# Designing a nanobody against a DUF6471 protein

The target was a DUF6471 domain-containing protein from Alteromonadaceae.

Target sequence: MDPQESINNRIALEPYKLAVKRYIRAMMMLKGVKYEDLSDALASRGIVIKAGNLRSKINKGMIATDLFIALIEILDVQQTAMVDILKLLDQSSENS

Starting nanobody, numbered sequentially rather than by an antibody scheme: EVQLVESGGGLVQAGGSLRLSCVASGITVSDNLLAWYRQPPGNERDWVATIRGETINYADSVKGRFTVSRDNAKNTLYLQMNSLEPEDTATYYCWDLFYDIWGQGTLVTVSS

Backbone model:
Amino acid sequence: MDPQESINNRIALEPYKLAVKRYIRAMMMLKGVKYEDLSDALASRGIVIKAGNLRSKINKGMIATDLFIALIEILDVQQTAMVDILKLLDQSSENS
Amino acid sequence: EVQLVESGGGLVQAGGSLRLSCVASGITVSDNLLAWYRQPPGNERDWVATIRGETINYADSVKGRFTVSRDNAKNTLYLQMNSLEPEDTATYYCWDLFYDIWGQGTLVTVSS
Repeated sequence: MDPQESINNRIALEPYKLAVKRYIRAMMMLKGVKYEDLSDALASRGIVIKAGNLRSKINKGMIATDLFIALIEILDVQQTAMVDILKLLDQSSENS
Repeated sequence: EVQLVESGGGLVQAGGSLRLSCVASGITVSDNLLAWYRQPPGNERDWVATIRGETINYADSVKGRFTVSRDNAKNTLYLQMNSLEPEDTATYYCWDLFYDIWGQGTLVTVSS
């Protein structure tokens, strides 16, 4: 891969990472859910991720699709999540 | 296009009450994720409360004293602040997640 293409991709994907990060953190605030609570809920489903590691994944906005679906289900926002994230993405692109 | 305008701040005695307003234009408050933040003098902005739909969450420091509500006909978000303490002294801001837009703020001063 061309090194410049890799740099360009990271720049182009930043708004997507920010939208995912901001959305999950906003839903955690809205629902009163801490990282420890998410970690516990994942563990009850057989998915073992420490709260600190989970916080890091969310703060980077680089969550694997399967983990993302699990988090959306735990937060009980599956009906609105994609619409809200895409709306966030549209607004973020205007500000950059 | 999108604007948030806070009002209702002022000077109040400890133990008193105030109601802040955040009038929105360009968005519908009932369909958005809105929050109250505050910035004490010389400090960073602190989260106070968040509302989306029927779900409201509060910071521990204000639970039981502050209540968020909205008037959809006036497209306005309210923050009812009761049992005010000097530590509540701050500029209070309204914020919208989807547009990442802040209002200008309204100053609340609580005297002992």

All structures and binding effects were computed, not measured.

## Step 1: S30→G

The binder's S30, in CDR1, had no assignable contacts because the starting design could not be placed reliably on the target. The S30→G variant was predicted to keep roughly the affinity of this baseline. Its placement was equally uncertain, and serine stayed.

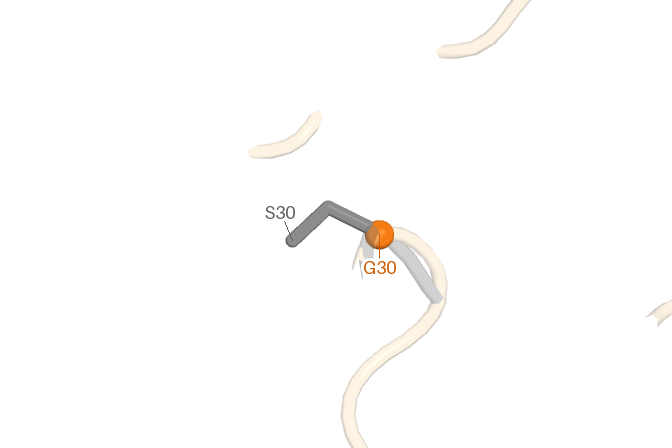
S30→G, with no target residue near enough to draw; close-ups show old side chains gray, new ones orange and target residues blue. Here and below, any dashes link polar atoms that lie close in one sampled model; only those that persist from model to model count as bonds in the text.

## Step 2: L97→D

This substitution put a negative charge at CDR3's L97, whose partners were unknown. The bottom line was poorer predicted binding. No dependable complex emerged to explain why, and leucine was kept.

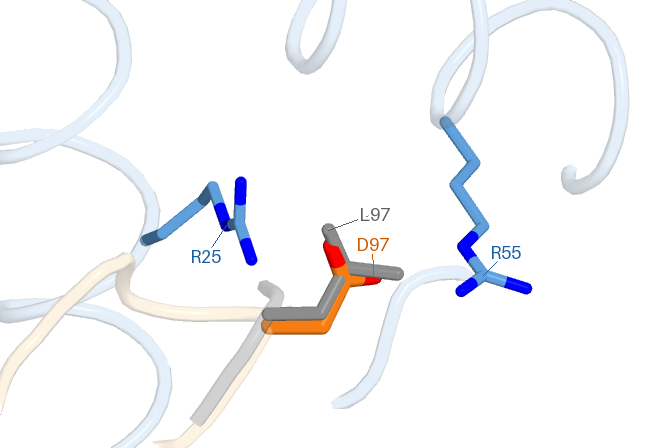
L97→D with target R25 and R55, the old binder overlaid on the new pose.

## Step 3: R52→S and F98→I

R52 in CDR2 and F98 in CDR3, neither with established contacts, both became smaller. There was reason to expect weaker binding. The binding mode stayed unresolved, neither substitution could be blamed alone, and both were dropped.

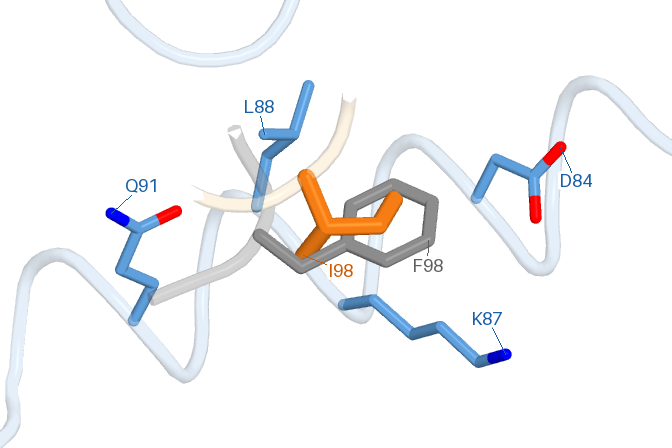
F98→I with target D84, K87, L88 and Q91.

## Step 4: T50→V

CDR2's T50, also without known partners, had its hydroxyl exchanged for a methyl group. The computed verdict was beneficial. The complex now had a well-defined arrangement, with V50 against the target's M29 and L30. Valine resembles threonine in shape but is nonpolar, which probably suited these greasy helix residues. This variant became the baseline.

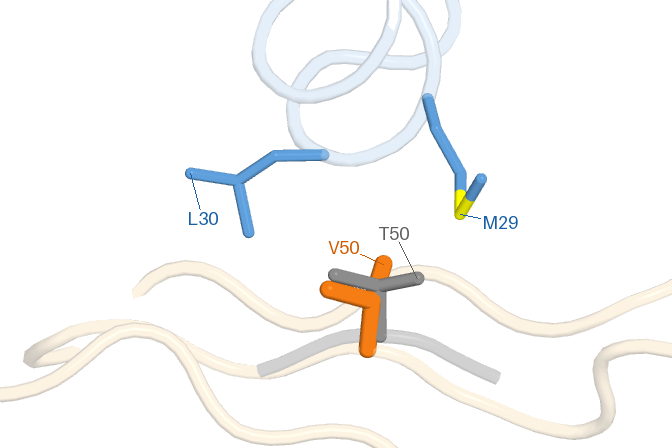
T50→V with target M29 and L30.

## Step 5: I56→V and F98→S

CDR2's I56 had no consistent partner, whereas F98 rested against target D84, K87 and L88. Predicted binding deteriorated versus the baseline. The placement became uncertain again and the pair was discarded. Losing the aromatic ring was the likelier cause, though it was not tested alone.

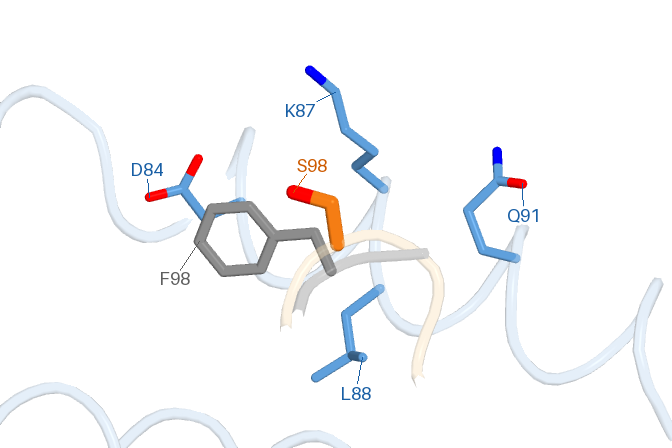
F98→S with target D84, K87, L88 and Q91.

## Step 6: L33→W

CDR1's L33 lay against target L30. The L33→W variant was predicted to lose a great deal of affinity. It had no reliable position on the target, perhaps because the bulky indole did not fit, so leucine remained.

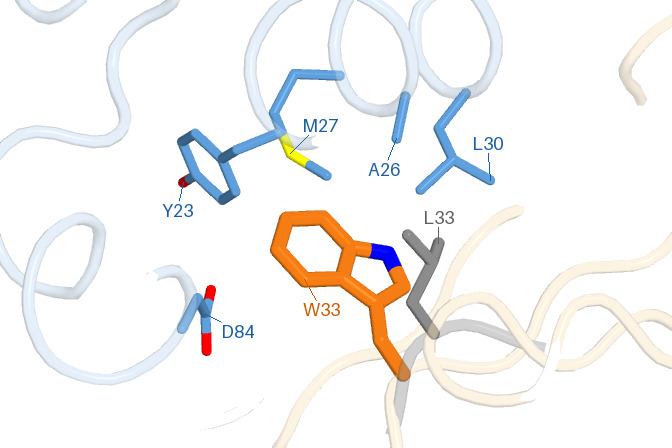
L33→W with target Y23, A26, M27, L30 and D84.

## Step 7: I56→L

I56, which made no lasting target contact, was swapped for its isomer. On balance, modelled binding was essentially unaffected. L56 only grazed target L30, suggesting a peripheral position, and the baseline stood.

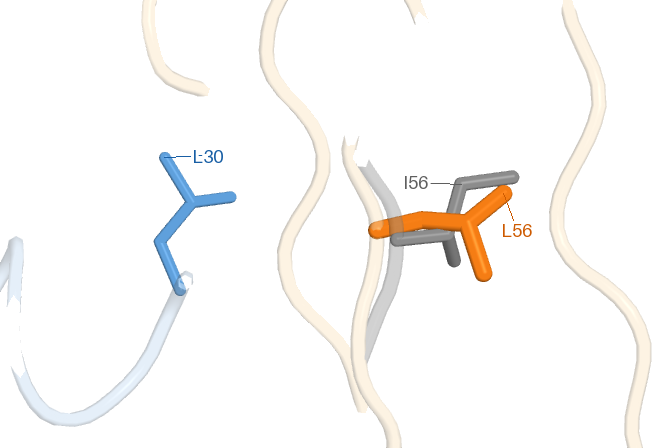
I56→L with target L30.

## Step 8: R52→T

The binder's R52 leaned on target L30 and formed a salt bridge with D84, but also sat near the like-charged K87. The calculations gave reason to expect much weaker binding with threonine. The complex lost its definition, plausibly because so short a side chain could not span L30 and D84. Arginine was retained.

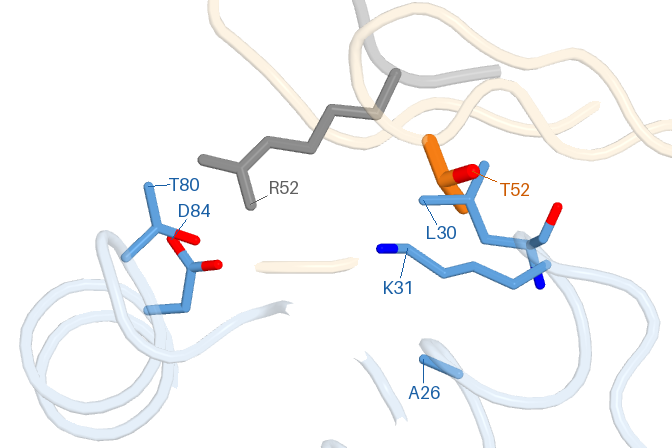
R52→T overlaid on the earlier pose, with target A26, L30, K31, T80 and D84.

## Step 9: N57→H

CDR2's N57 hydrogen-bonded to the backbone of target M29 and contacted L30. Histidine was judged strongly detrimental to predicted binding and was rejected. No trustworthy arrangement was found; the larger ring may have been unable to reproduce the amide's bond.

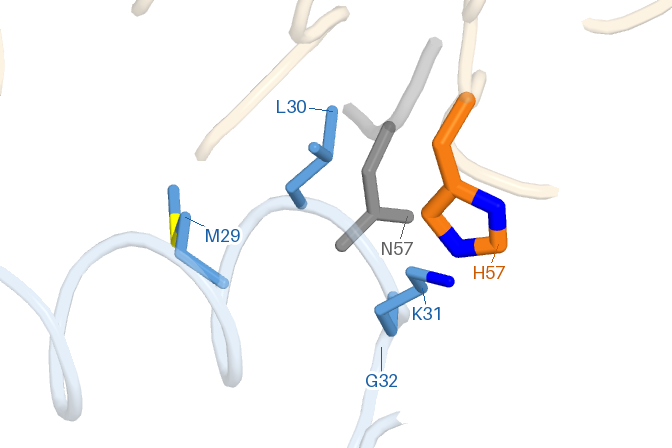
N57→H with target M29, L30, K31 and G32.

## Step 10: N32→H and L97→Q

CDR1's N32 brushed target K87, while L97 lay against A26 and hydrogen-bonded through its backbone to R22. Computed binding fell below the baseline's. The variant could not be placed with confidence and was set aside. A polar glutamine may have suited A26 poorly, but the two effects were inseparable.

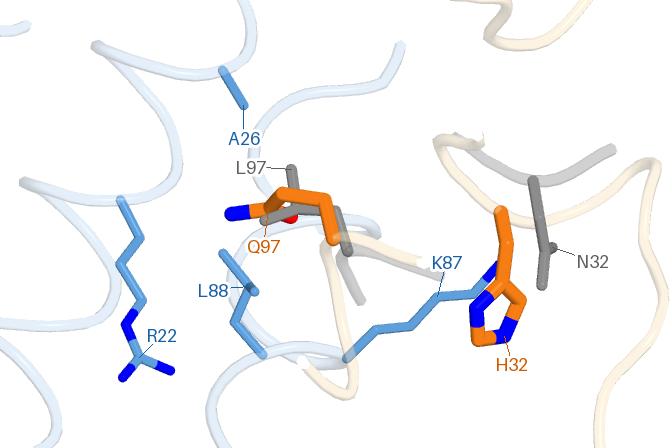
N32→H and L97→Q with target R22, A26, K87 and L88.

## Step 11: N57→S

N57, the partner of target L30 and the M29 backbone, was shortened to serine. This variant was expected to lose affinity. Its binding mode was unclear, though serine may have been too short to make the same hydrogen bond. Asparagine stayed.

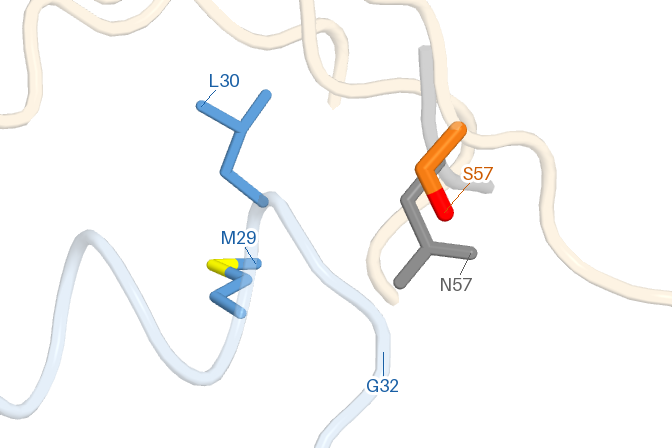
N57→S with target M29, L30 and G32.

## Step 12: N57→D and D100→E

N57 bonded to the target's M29 backbone, and CDR3's D100 formed a salt bridge with target R22. The upshot of changing both was far poorer predicted binding. No stable placement emerged, and neither was kept. Aspartate cannot donate a hydrogen bond as asparagine does, although the longer glutamate could also have mattered.

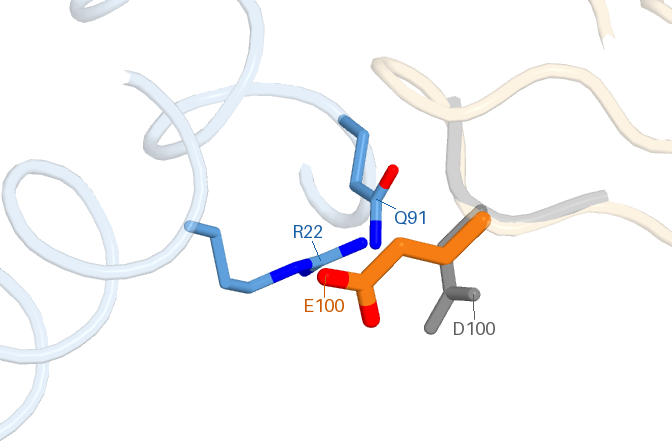
D100→E overlaid on the earlier pose, with target R22 and Q91.

## Step 13: R52→Y

R52 still bridged target L30 and D84, with its charge close to K87. There was reason to expect that tyrosine made binding much stronger. Y52 settled against M27, L30 and D84 and hydrogen-bonded to D84. It probably added nonpolar contact and preserved a polar link while removing repulsion from K87.

Elsewhere, the binder's D31 gained a backbone hydrogen bond to target K87, Y99 traded a backbone bond to target Q91 for a side-chain one, and L33 left target L30. This became the baseline.

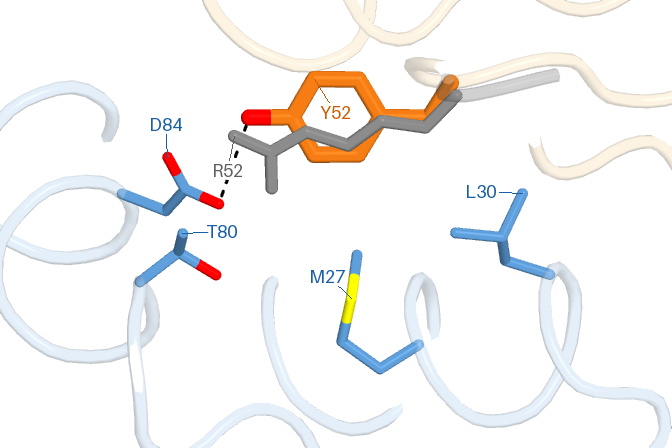
R52→Y with target M27, L30, T80 and D84.

## Step 14: L97→H

L97 now touched target A26 and L88 and retained its backbone bond to R22. The model's verdict on histidine was detrimental. H97 kept these contacts and added packing with R22, but the binder's Y99 lost hydrogen bonds to target Q91 and N95. The polar ring may have been a poor match for A26 and L88, and leucine stayed.

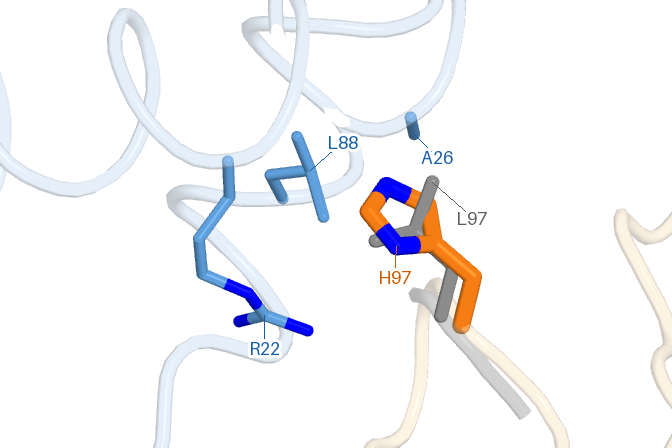
L97→H with target R22, A26 and L88.

## Step 15: N32→F

N32 made only glancing contact with target K87. With phenylalanine there, predicted binding declined from the baseline. F32 pressed more fully against K87, so the contacts did not explain the loss. It was not adopted.

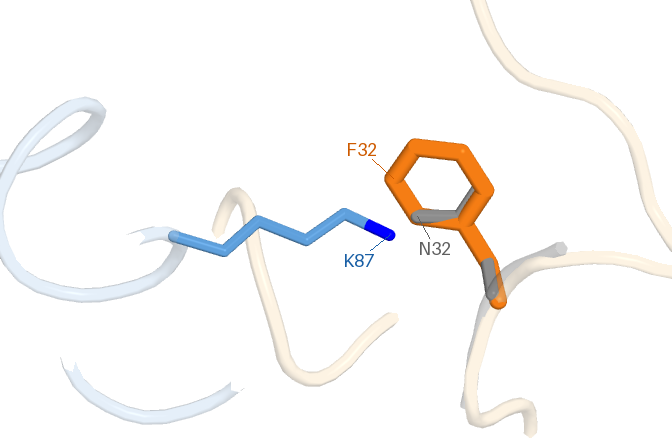
N32→F with target K87.

## Step 16: T55→Y and F98→S

CDR2's T55 touched target L30, and F98 covered D84, K87 and L88. The double variant was predicted to lose much of its affinity. It had no dependable orientation and was dropped. Crowding at position 55, loss of the ring at 98, or both could have been responsible.

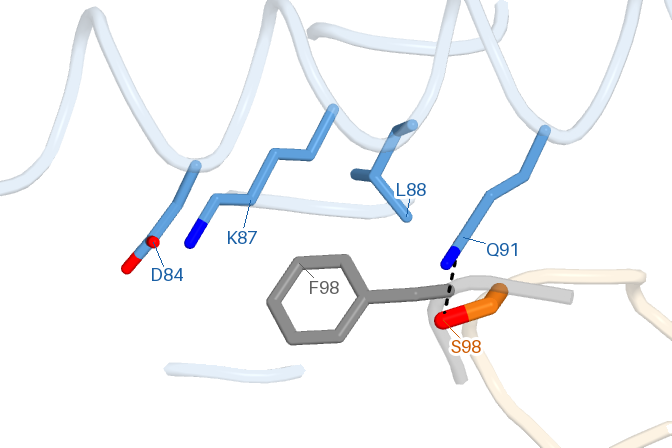
F98→S with target D84, K87, L88 and Q91.

## Step 17: N32→G and Y99→F

N32 skimmed target K87, while CDR3's Y99 lay along Q91, hydrogen-bonded to it and made a backbone bond to N95. The net result was far poorer modelled binding. G32 had no regular partner, and F99 kept only the packing with Q91. The binder's D31 also lost its bond to K87, and L97 its links to R22 and L88. The missing hydroxyl or a more flexible CDR1 may have loosened the interface, and both substitutions were rejected.

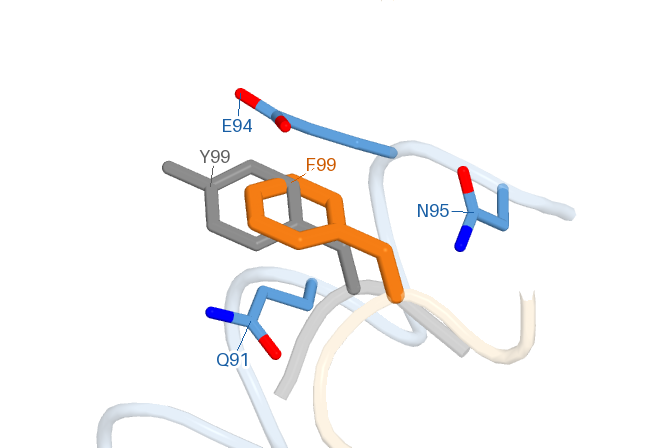
Y99→F with target Q91, E94 and N95.

## Step 18: Y52→L

Y52 contacted target M27, L30 and D84, hydrogen-bonding to the last. Leucine was expected to make binding much weaker. L52 kept M27 and L30 but lost D84, and the binder's L97 again lost R22 and L88. Nonpolar contact alone appeared insufficient, so tyrosine remained.

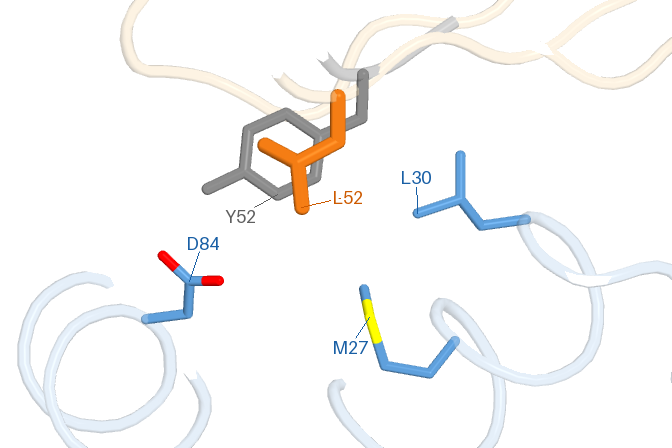
Y52→L with target M27, L30 and D84.

## Step 19: N32→D and L97→F

N32 lightly touched target K87, and L97 met A26 and L88 with a backbone bond to R22. The predicted verdict on the pair was beneficial. F97 kept those contacts and also lay against R22, while the binder's D100 stopped packing there. D32 still only grazed K87. A larger nonpolar ring and an acid near the lysine could each have helped, but neither was isolated. Both were kept.

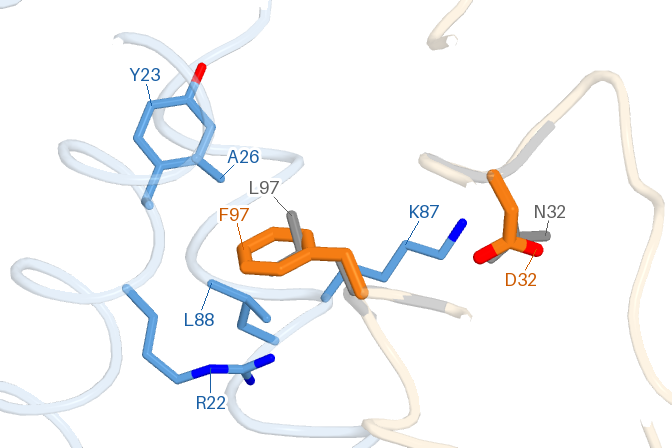
N32→D and L97→F with target R22, Y23, A26, K87 and L88.

## What the target wants from a binder

The best design carried N32→D, T50→V, R52→Y and L97→F. It had a confidently modelled interface and far better predicted binding than the start.

Final sequence: EVQLVESGGGLVQAGGSLRLSCVASGITVSDDLLAWYRQPPGNERDWVAVIYGETINYADSVKGRFTVSRDNAKNTLYLQMNSLEPEDTATYYCWDFFYDIWGQGTLVTVSS

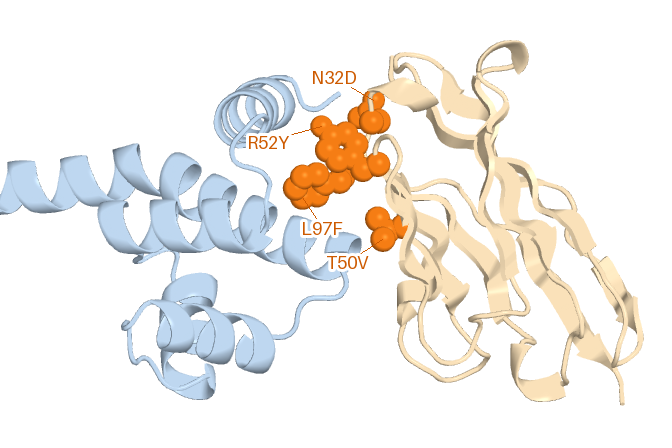
The final complex, with the target pale blue, the binder pale orange and side chains changed from the start as orange spheres.

The predictions favored covering the target's helical M27, M29 and L30 with largely nonpolar surfaces, supplied by framework W47 and CDR2's V50, Y52 and T55. Position 52 did best with tyrosine, which combined that packing with a hydrogen bond to target D84. Position 57 preferred asparagine, bonded to the M29 backbone.

In CDR3, they favored hydrophobic or aromatic side chains: F97 against target R22, A26 and L88, F98 against D84, K87 and L88, and Y99 beside Q91. The evidence for these three residues, and for D32 near target K87, came mostly from paired substitutions.

They argued against tryptophan at binder position 33, phenylalanine at 32, side chains at 52 that cannot engage D84, replacing N57, polar residues at 97 and, less certainly, shrinking F98. Extra contact alone did not ensure better predicted binding.